# Substitutions in a minibinder against a bacterial SRPBCC family protein

The target is a bacterial SRPBCC family protein.

Target sequence: MAKIKRSATIKAPVEKVFAYTADPTSLTEWMVGMMDVSDVSGSGPDLHFHWRYKMAGIPFNGETRFIEYVPNEHTVSQSKGGIPSTFRWTFTPEAAATKVDLEVEYTIPVPVLGKLAERLVLKRNEREADLWMENIKERLEQ

Starting binder sequence: HVLTEDELLERMRRLMRRFPKELARSVIAVLAEVSQEAVDEGERNPDIMEFSKNFLRAYRRWLKEQ

Predicted structure:
């Protein structure tokens, strides 16, 4: 089990940041490798959707469902169909900007492939989280 | 101890036997991607570079088994 934490300050109102970040269809815009989001149904804490993701030439199909949804404050979602993961987002208004905190928890059987594999996976996951935050920031501060 | 190509291939097979197929495939795919990045970027740690090259050779063989 690996846990990644990242934060960014985005120069946009909390309502705009939340609306973009919590919209499943935005995943294709900021999450590298996300090819398609479909079957979006429900709302708020009942929101559920399917996705198609490609990594190292291998396609993965999966689904994500929200389990906590507090408008403009935080969300928790869980994904299956690849590496099981939990995404926790927290949004805090700071004058004209928004502080965004992301925590991602992955369930990975890394020890089977050795300690060097564990280091590589951690490095990749941290780099991907940095890229997601950068992409979201760029989209919202245009 | 840097795992060899053959040892990594056997570990990939073991992973596929012991875990849900999609999870095992995901882990192998993640490592192939980061191994390719390490090689492309000229990784300075010789153990990580050797591991990455071994992993990619094992990965290509593993893909043919799928």
């Amino acid at each position: 089990m690996a846990k990644i934490k990242r934060s960014a300050t985005i120069k946009a109102p909390v309502e705009k940041v939340f609306a973009y970040t919590a919209d499943p269809t935005s995943l294709t815009e900021w999450m590298v490798g996300m090819m398609d989001v479909s079957d979006v149904s429900g709302s708020g804490p009942d929101l559920h959707f399917h996705w198609r993701y490609k990594m190292a030439g291998i396609p993965f199909n999966g689904e994500t469902r929200f389990i906590e949804y507090v408008p403009n404050e935080h969300t928790v979602s869980q994904s299956k169909g690849g590496i099981p993961s939990t995404f926790r987002w927290t949004f805090t208004p700071e004058a004209a900007a928004t502080k965004v905190d992301l925590e991602v928890e992955y369930t990975i059987p890394v020890p089977v492939l050795g300690k060097l594999a564990e280091r590589l996976v951690l490095k990749r996951n941290e780099r991907e989280a940095d890229l997601w935050m950068e992409n979201i920031k760029e989209r919202l501060e245009q | 101890h840097v795992l060899t190509e053959d040892e990594l291939l056997e570990r990939m097979r073991r992973l596929m036997r012991r875990f849900p197929k999609e999870l095992a495939r995901s882990v192998i795919a993640v490592l192939a991607e980061v191994s390719q990045e390490a090689v492309d970027e000229g990784e300075r740690n010789p153990d990580i570079m050797e591991f990455s090259k071994n992993f990619l050779r094992a990965y290509r063989r593993w893909l043919k088994e799928q």

All structures here are computer models, and every effect on binding is predicted from them rather than measured.

## 1. F55W

Problem: Our template, the best design so far, is initially the starting binder. What does F55W, in its helix 3, do?

Solution: Computed binding holds steady, so we keep the template. Both rings only graze target L113, suggesting that tryptophan's extra surface goes unused.

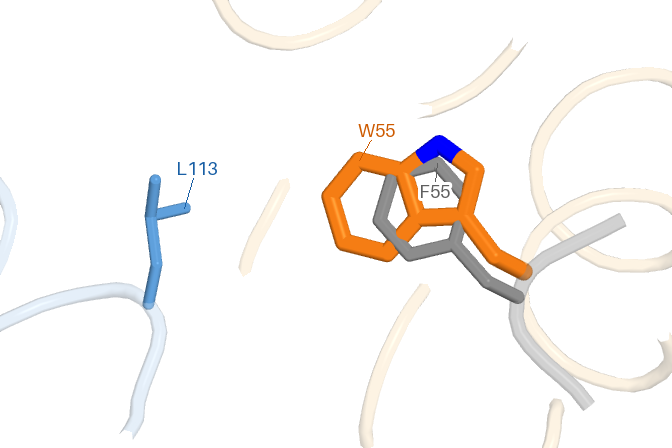
F55W beside target L113, with the old side chain gray, the new one orange and target residues blue. Here and below, any dashes link polar atoms that lie close in one sampled model; only those that persist from model to model count as bonds in the text.

## 2. E41D

Problem: E41D shortens an acidic side chain in binder helix 2. Does length matter?

Solution: The substitution is predicted to be harmless, and the template stands. Glutamate forms a salt bridge with target R127, whereas aspartate makes no lasting contact. That bridge appears dispensable.

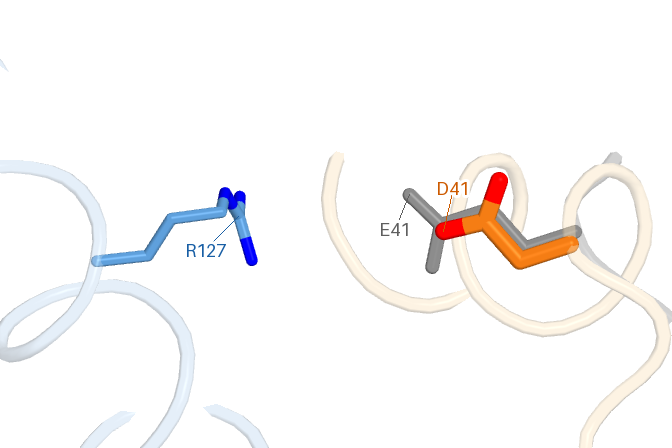
E41D with target R127.

## 3. V34I

Problem: What follows when V34I adds a carbon in binder helix 2?

Solution: Predicted affinity hardly moves, and V34 stays. Isoleucine keeps valine's contacts with target L120 and R124 and also reaches V121. Binder V30 meanwhile loses target R124, so the packing may simply be redistributed.

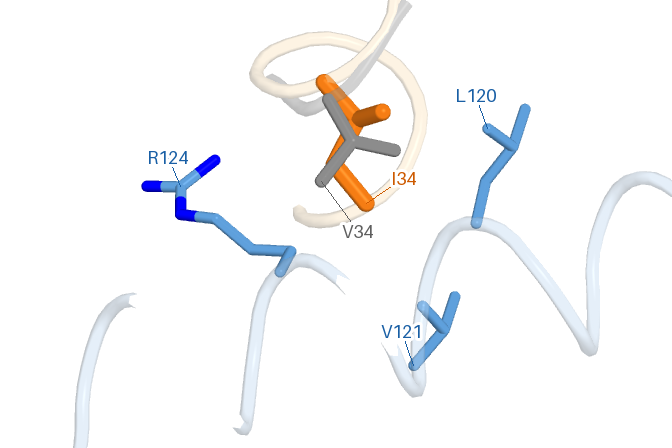
V34I among target L120, V121 and R124.

## 4. I48V

Problem: And when I48V removes a carbon in binder helix 3?

Solution: The calculation has no real preference, so I48 remains. Either side chain rests against target L120, and the smaller seems sufficient for this hydrophobic contact.

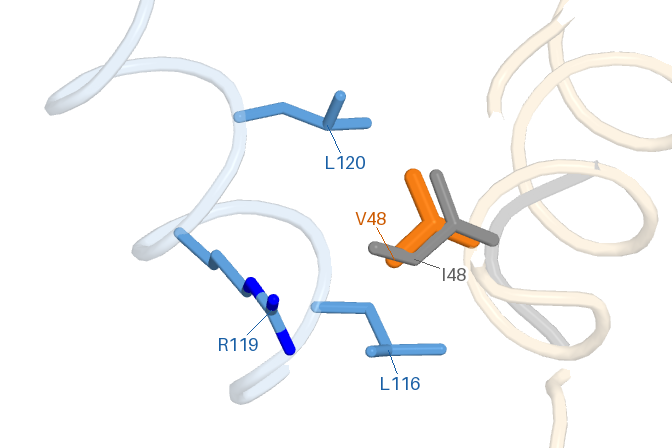
I48V near target L116, R119 and L120.

## 5. E37V

Problem: E37V replaces a charge in binder helix 2 with a small hydrophobic group. What would you expect?

Solution: Computed binding is about level, and we retain E37. Its salt bridge to target R127 gives way to a glancing contact from valine, so this ion pair probably contributes little.

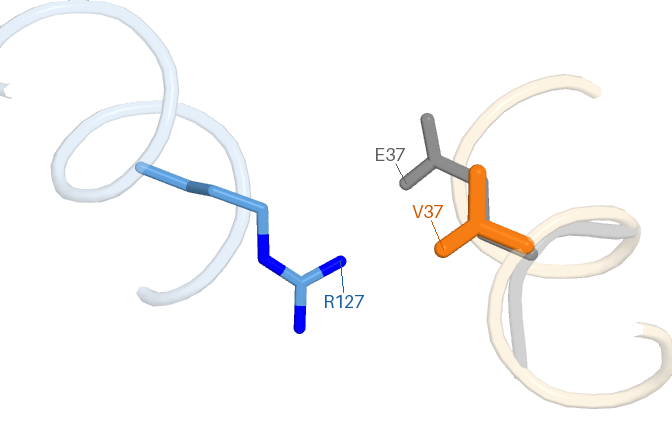
E37V beside target R127.

## 6. E22K

Problem: How does E22K, a charge reversal early in binder helix 2, fare?

Solution: Predicted affinity increases, and K22 joins the template. Glutamate only brushes target F60, G81 and G82. Lysine lies against target I58 and F60 and hydrogen-bonds to the backbone of P59. Its long hydrocarbon stem plausibly suits these nonpolar strand residues, while its amine can donate a hydrogen bond, as a carboxylate cannot.

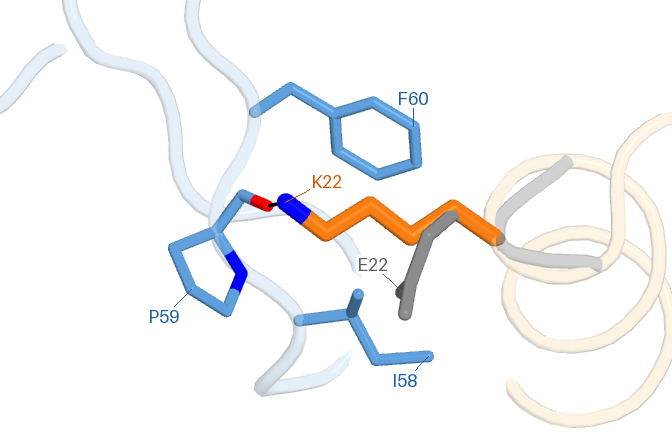
E22K with target I58, P59 and F60, the old binder overlaid on the new pose.

## 7. F51R

Problem: F51R exchanges a ring in binder helix 3 for a long, positive side chain. What happens?

Solution: Computed binding goes down sharply, so F51 stays. Phenylalanine covers target L116, A117 and L120, but arginine merely skims L116. The likely cost is the loss of packing on a hydrophobic helical surface that offers little to a charged group.

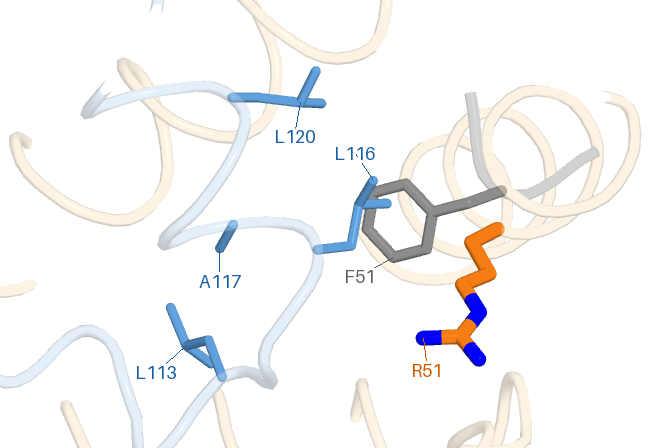
F51R facing target L113, L116, A117 and L120.

## 8. V27M

Problem: Does the longer, more flexible side chain of V27M matter in binder helix 2?

Solution: Predicted affinity is essentially unchanged, and V27 remains. Valine touches target P109, and methionine adds F60, I83 and I108. However, binder K22 loses target P59 and F60, and binder L23 loses target P109. The gains and losses may cancel.

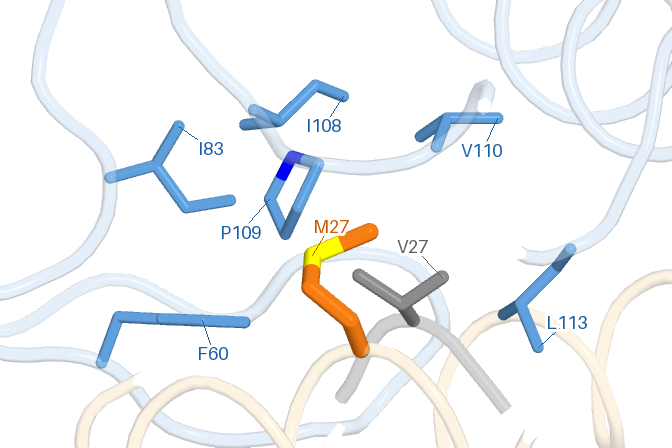
V27M amid target F60, I83, I108 and P109.

## 9. E37W

Problem: What does a large aromatic ring do in binder helix 2, as in E37W?

Solution: This mutant is disfavored by the calculation and set aside. Tryptophan trades the salt bridge with target R127 for packing against R124 and R127, while binder K22 and F55 lose contacts. Since valine gives up the bridge without penalty, the ring's bulk is the likelier problem.

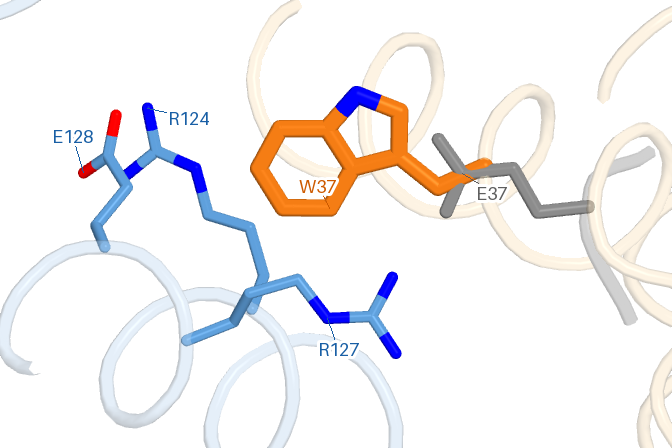
E37W near target R124, R127 and E128.

## 10. L31V

Problem: L31V shortens a hydrophobic side chain midway along binder helix 2. What is your guess?

Solution: Computed binding goes up, and V31 joins K22 in the template. Valine keeps leucine's contacts with target L113 and A117 but no longer reaches V121. No new contact explains the gain; perhaps a smaller residue lets the helices fit with less strain.

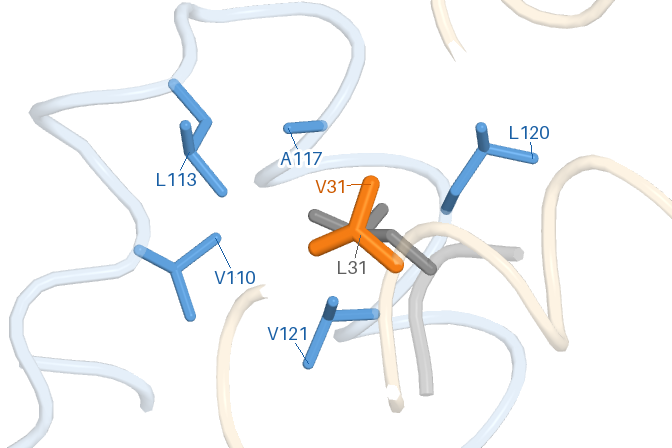
L31V facing target L113, A117 and V121.

## 11. E33Y

Problem: How does the calculation treat E33Y, from acid to aromatic in binder helix 2?

Solution: It rates the two about equally, leaving the template as it is. Tyrosine retains contact with target A56 but loses the salt bridge to target R124. Binder E37 takes up that arginine, which may compensate.

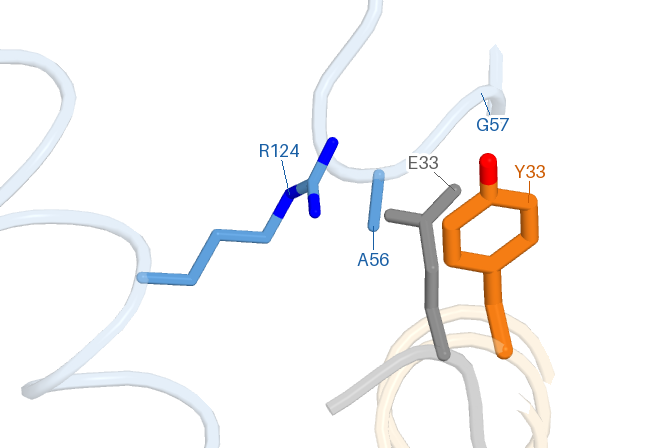
E33Y with target A56, G57 and R124.

## 12. V31F

Problem: Suppose V31F puts a ring in the middle of binder helix 2. What then?

Solution: Predicted affinity decreases steeply, and we keep V31. Phenylalanine touches target L113 and A117, as valine does, and reaches V121, as leucine does. Elsewhere, binder K22, L23 and V27 lose contacts. With both larger residues ranking below valine, space here appears tight.

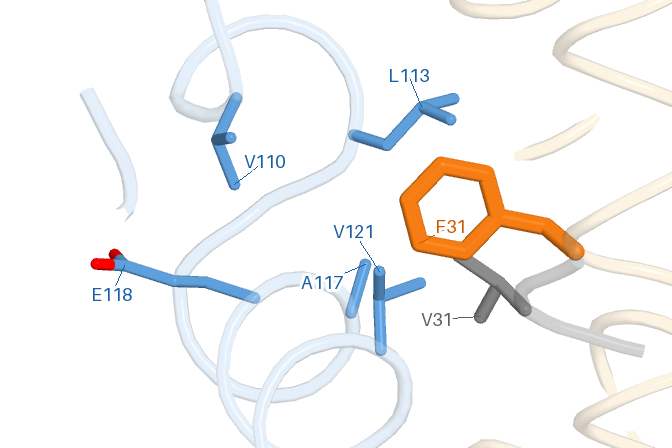
V31F against target L113, A117 and V121.

## 13. V34Q

Problem: V34Q brings a polar amide into binder helix 2. Does polarity count here?

Solution: The change is predicted to be harmless, though it is not adopted. Glutamine meets target L120 and R124 just as valine does, presumably through its hydrocarbon stem. Together with the isoleucine mutant, this suggests a permissive position.

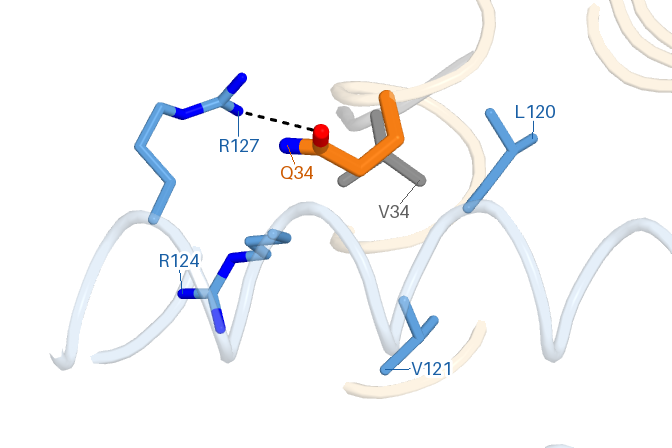
V34Q among target L120, V121, R124 and R127.

## 14. I48R

Problem: What comes of adding a positive charge to binder helix 3 with I48R?

Solution: Computed binding stays much the same, as does the template. Packing against target L120 disappears, and the new charge sits near the positive target R119. A salt bridge gained between binder E37 and target R127 may offset this, or position 48 may simply matter little.

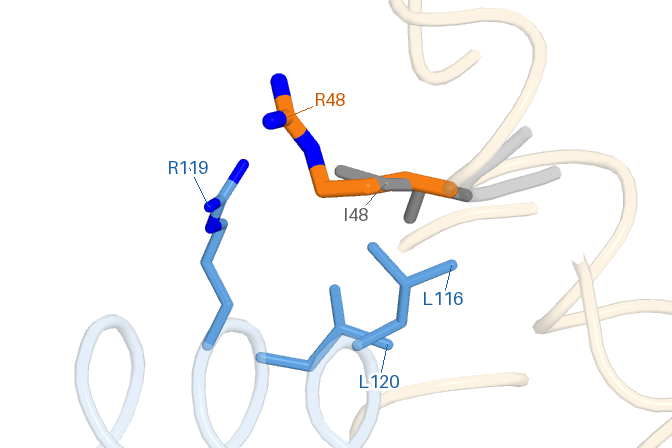
I48R beside target L116, R119 and L120.

## 15. R14Y

Problem: Turning to binder helix 1, what is the effect of R14Y?

Solution: Predicted affinity scarcely shifts, so R14 stays. Tyrosine settles against target V112, which arginine only grazes, while binder K22 loses its hydrogen bond to target P59. Closer contact with V112 seems to offer little.

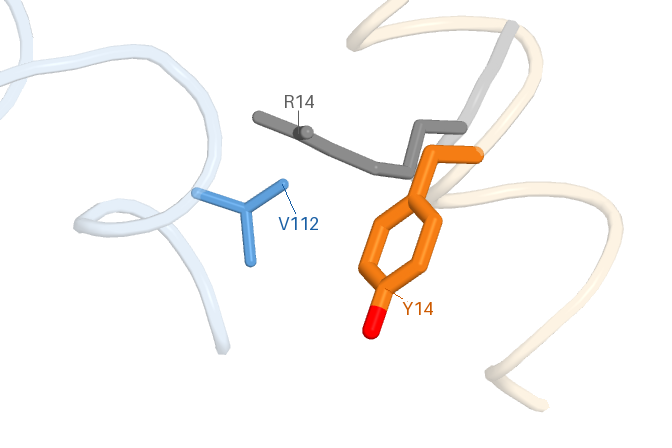
R14Y next to target V112.

## 16. A38I

Problem: A38I enlarges a methyl group in binder helix 2 into a branched side chain. How does it fare?

Solution: It is predicted to be very harmful, and A38 remains. Isoleucine presses on target L120, which alanine hardly reaches, but binder I48 loses that same leucine and binder V31 loses target L113. The added bulk probably disrupts the surrounding fit.

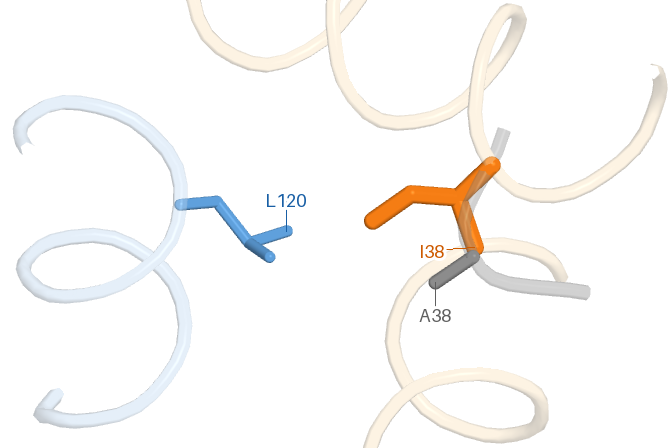
A38I with target L120.

## 17. N45E

Problem: N45E places an acid in the loop between binder helices 2 and 3. What do you predict?

Solution: The calculation strongly disfavors it, so we retain N45. Glutamate forms a salt bridge with target R119, which asparagine just brushes. Yet binder L15, K22 and L23 lose contacts with target L113, P59 and P109, respectively. An altered loop shape might shift the binder, but the contacts do not establish the cause.

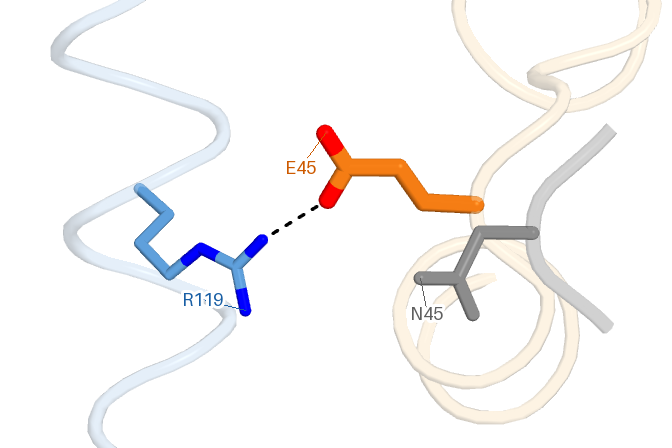
N45E beside target R119.

## 18. R14W

Problem: Does tryptophan behave like tyrosine in binder helix 1, as R14W tests?

Solution: Yes, computed binding is again about level, and R14 stays. The ring turns arginine's slight contact with target V112 into packing. This time binder K22 keeps its hydrogen bond, supporting the inference that a ring here adds little.

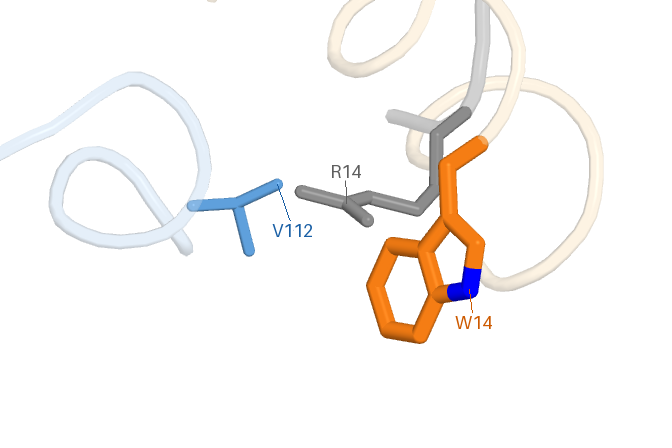
R14W against target V112.

## 19. E33R

Problem: What happens when E33R reverses a charge in binder helix 2?

Solution: The substitution is predicted to be helpful, and R33 enters the template. Arginine keeps the contact with target A56 and gives up the bridge to R124. Binder A29 and V30 gain packing on target I58, and V30 on target F60, although binder K22 loses its hydrogen bond.

Tyrosine also removes the acid and produces similar shifts without benefit, so what differs may be the V30 contact with I58 or the positive charge itself. Target E128 lies near this position in the starting model, but arginine shows no salt bridge to it, so the explanation remains tentative.

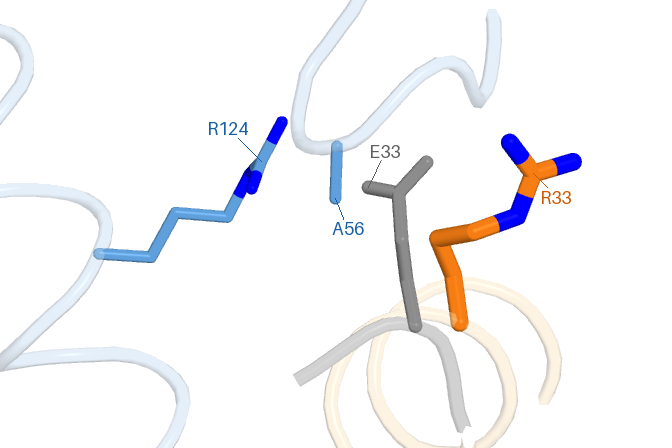
E33R with target A56 and R124.

## What this target wants from a binder

The best design overall carries E22K, L31V and E33R, and its computed binding is far better than that of the starting binder.

Final binder sequence: HVLTEDELLERMRRLMRRFPKKLARSVIAVVARVSQEAVDEGERNPDIMEFSKNFLRAYRRWLKEQ

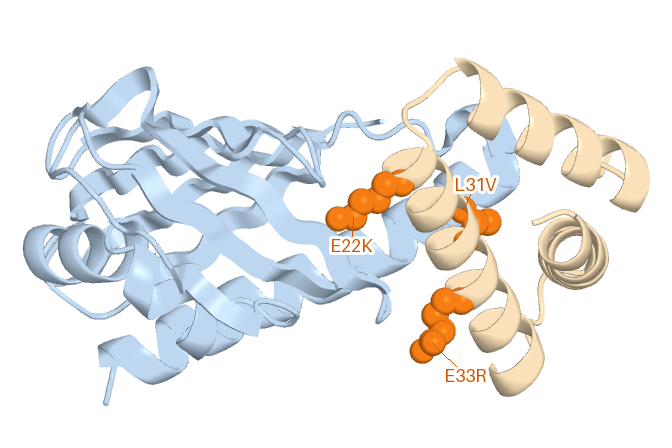
The final complex, with the target pale blue, the binder pale orange and side chains that differ from the start as orange spheres.

The predictions favor a closely fitted hydrophobic interface. Binder F51 covers target L116, A117 and L120, and appears to need its nonpolar character. Binder V31 meets target L113 and A117, and both it and binder A38 do best when small. In the final model, binder L15, F19, L23 and V27 also gather around target P109, while binder V30 lies against target M55, I58, F60 and V121. Of these latter binder positions, only 27 is tested.

Near the target's stretch from A56 to F60, the calculation prefers long, positive side chains to glutamate at binder positions 22 and 33, though the K22 hydrogen bond does not persist in the final model. Binder positions 14, 27, 34, 41, 48 and 55 accept the substitutions tried without clear gain.

The predictions argue against bulky residues at binder positions 31 and 38, tryptophan at 37, glutamate at 45 and arginine at 51. They favor judging each new contact by the fit of the whole interface, since extra packing or a new salt bridge can accompany a large fall in predicted affinity.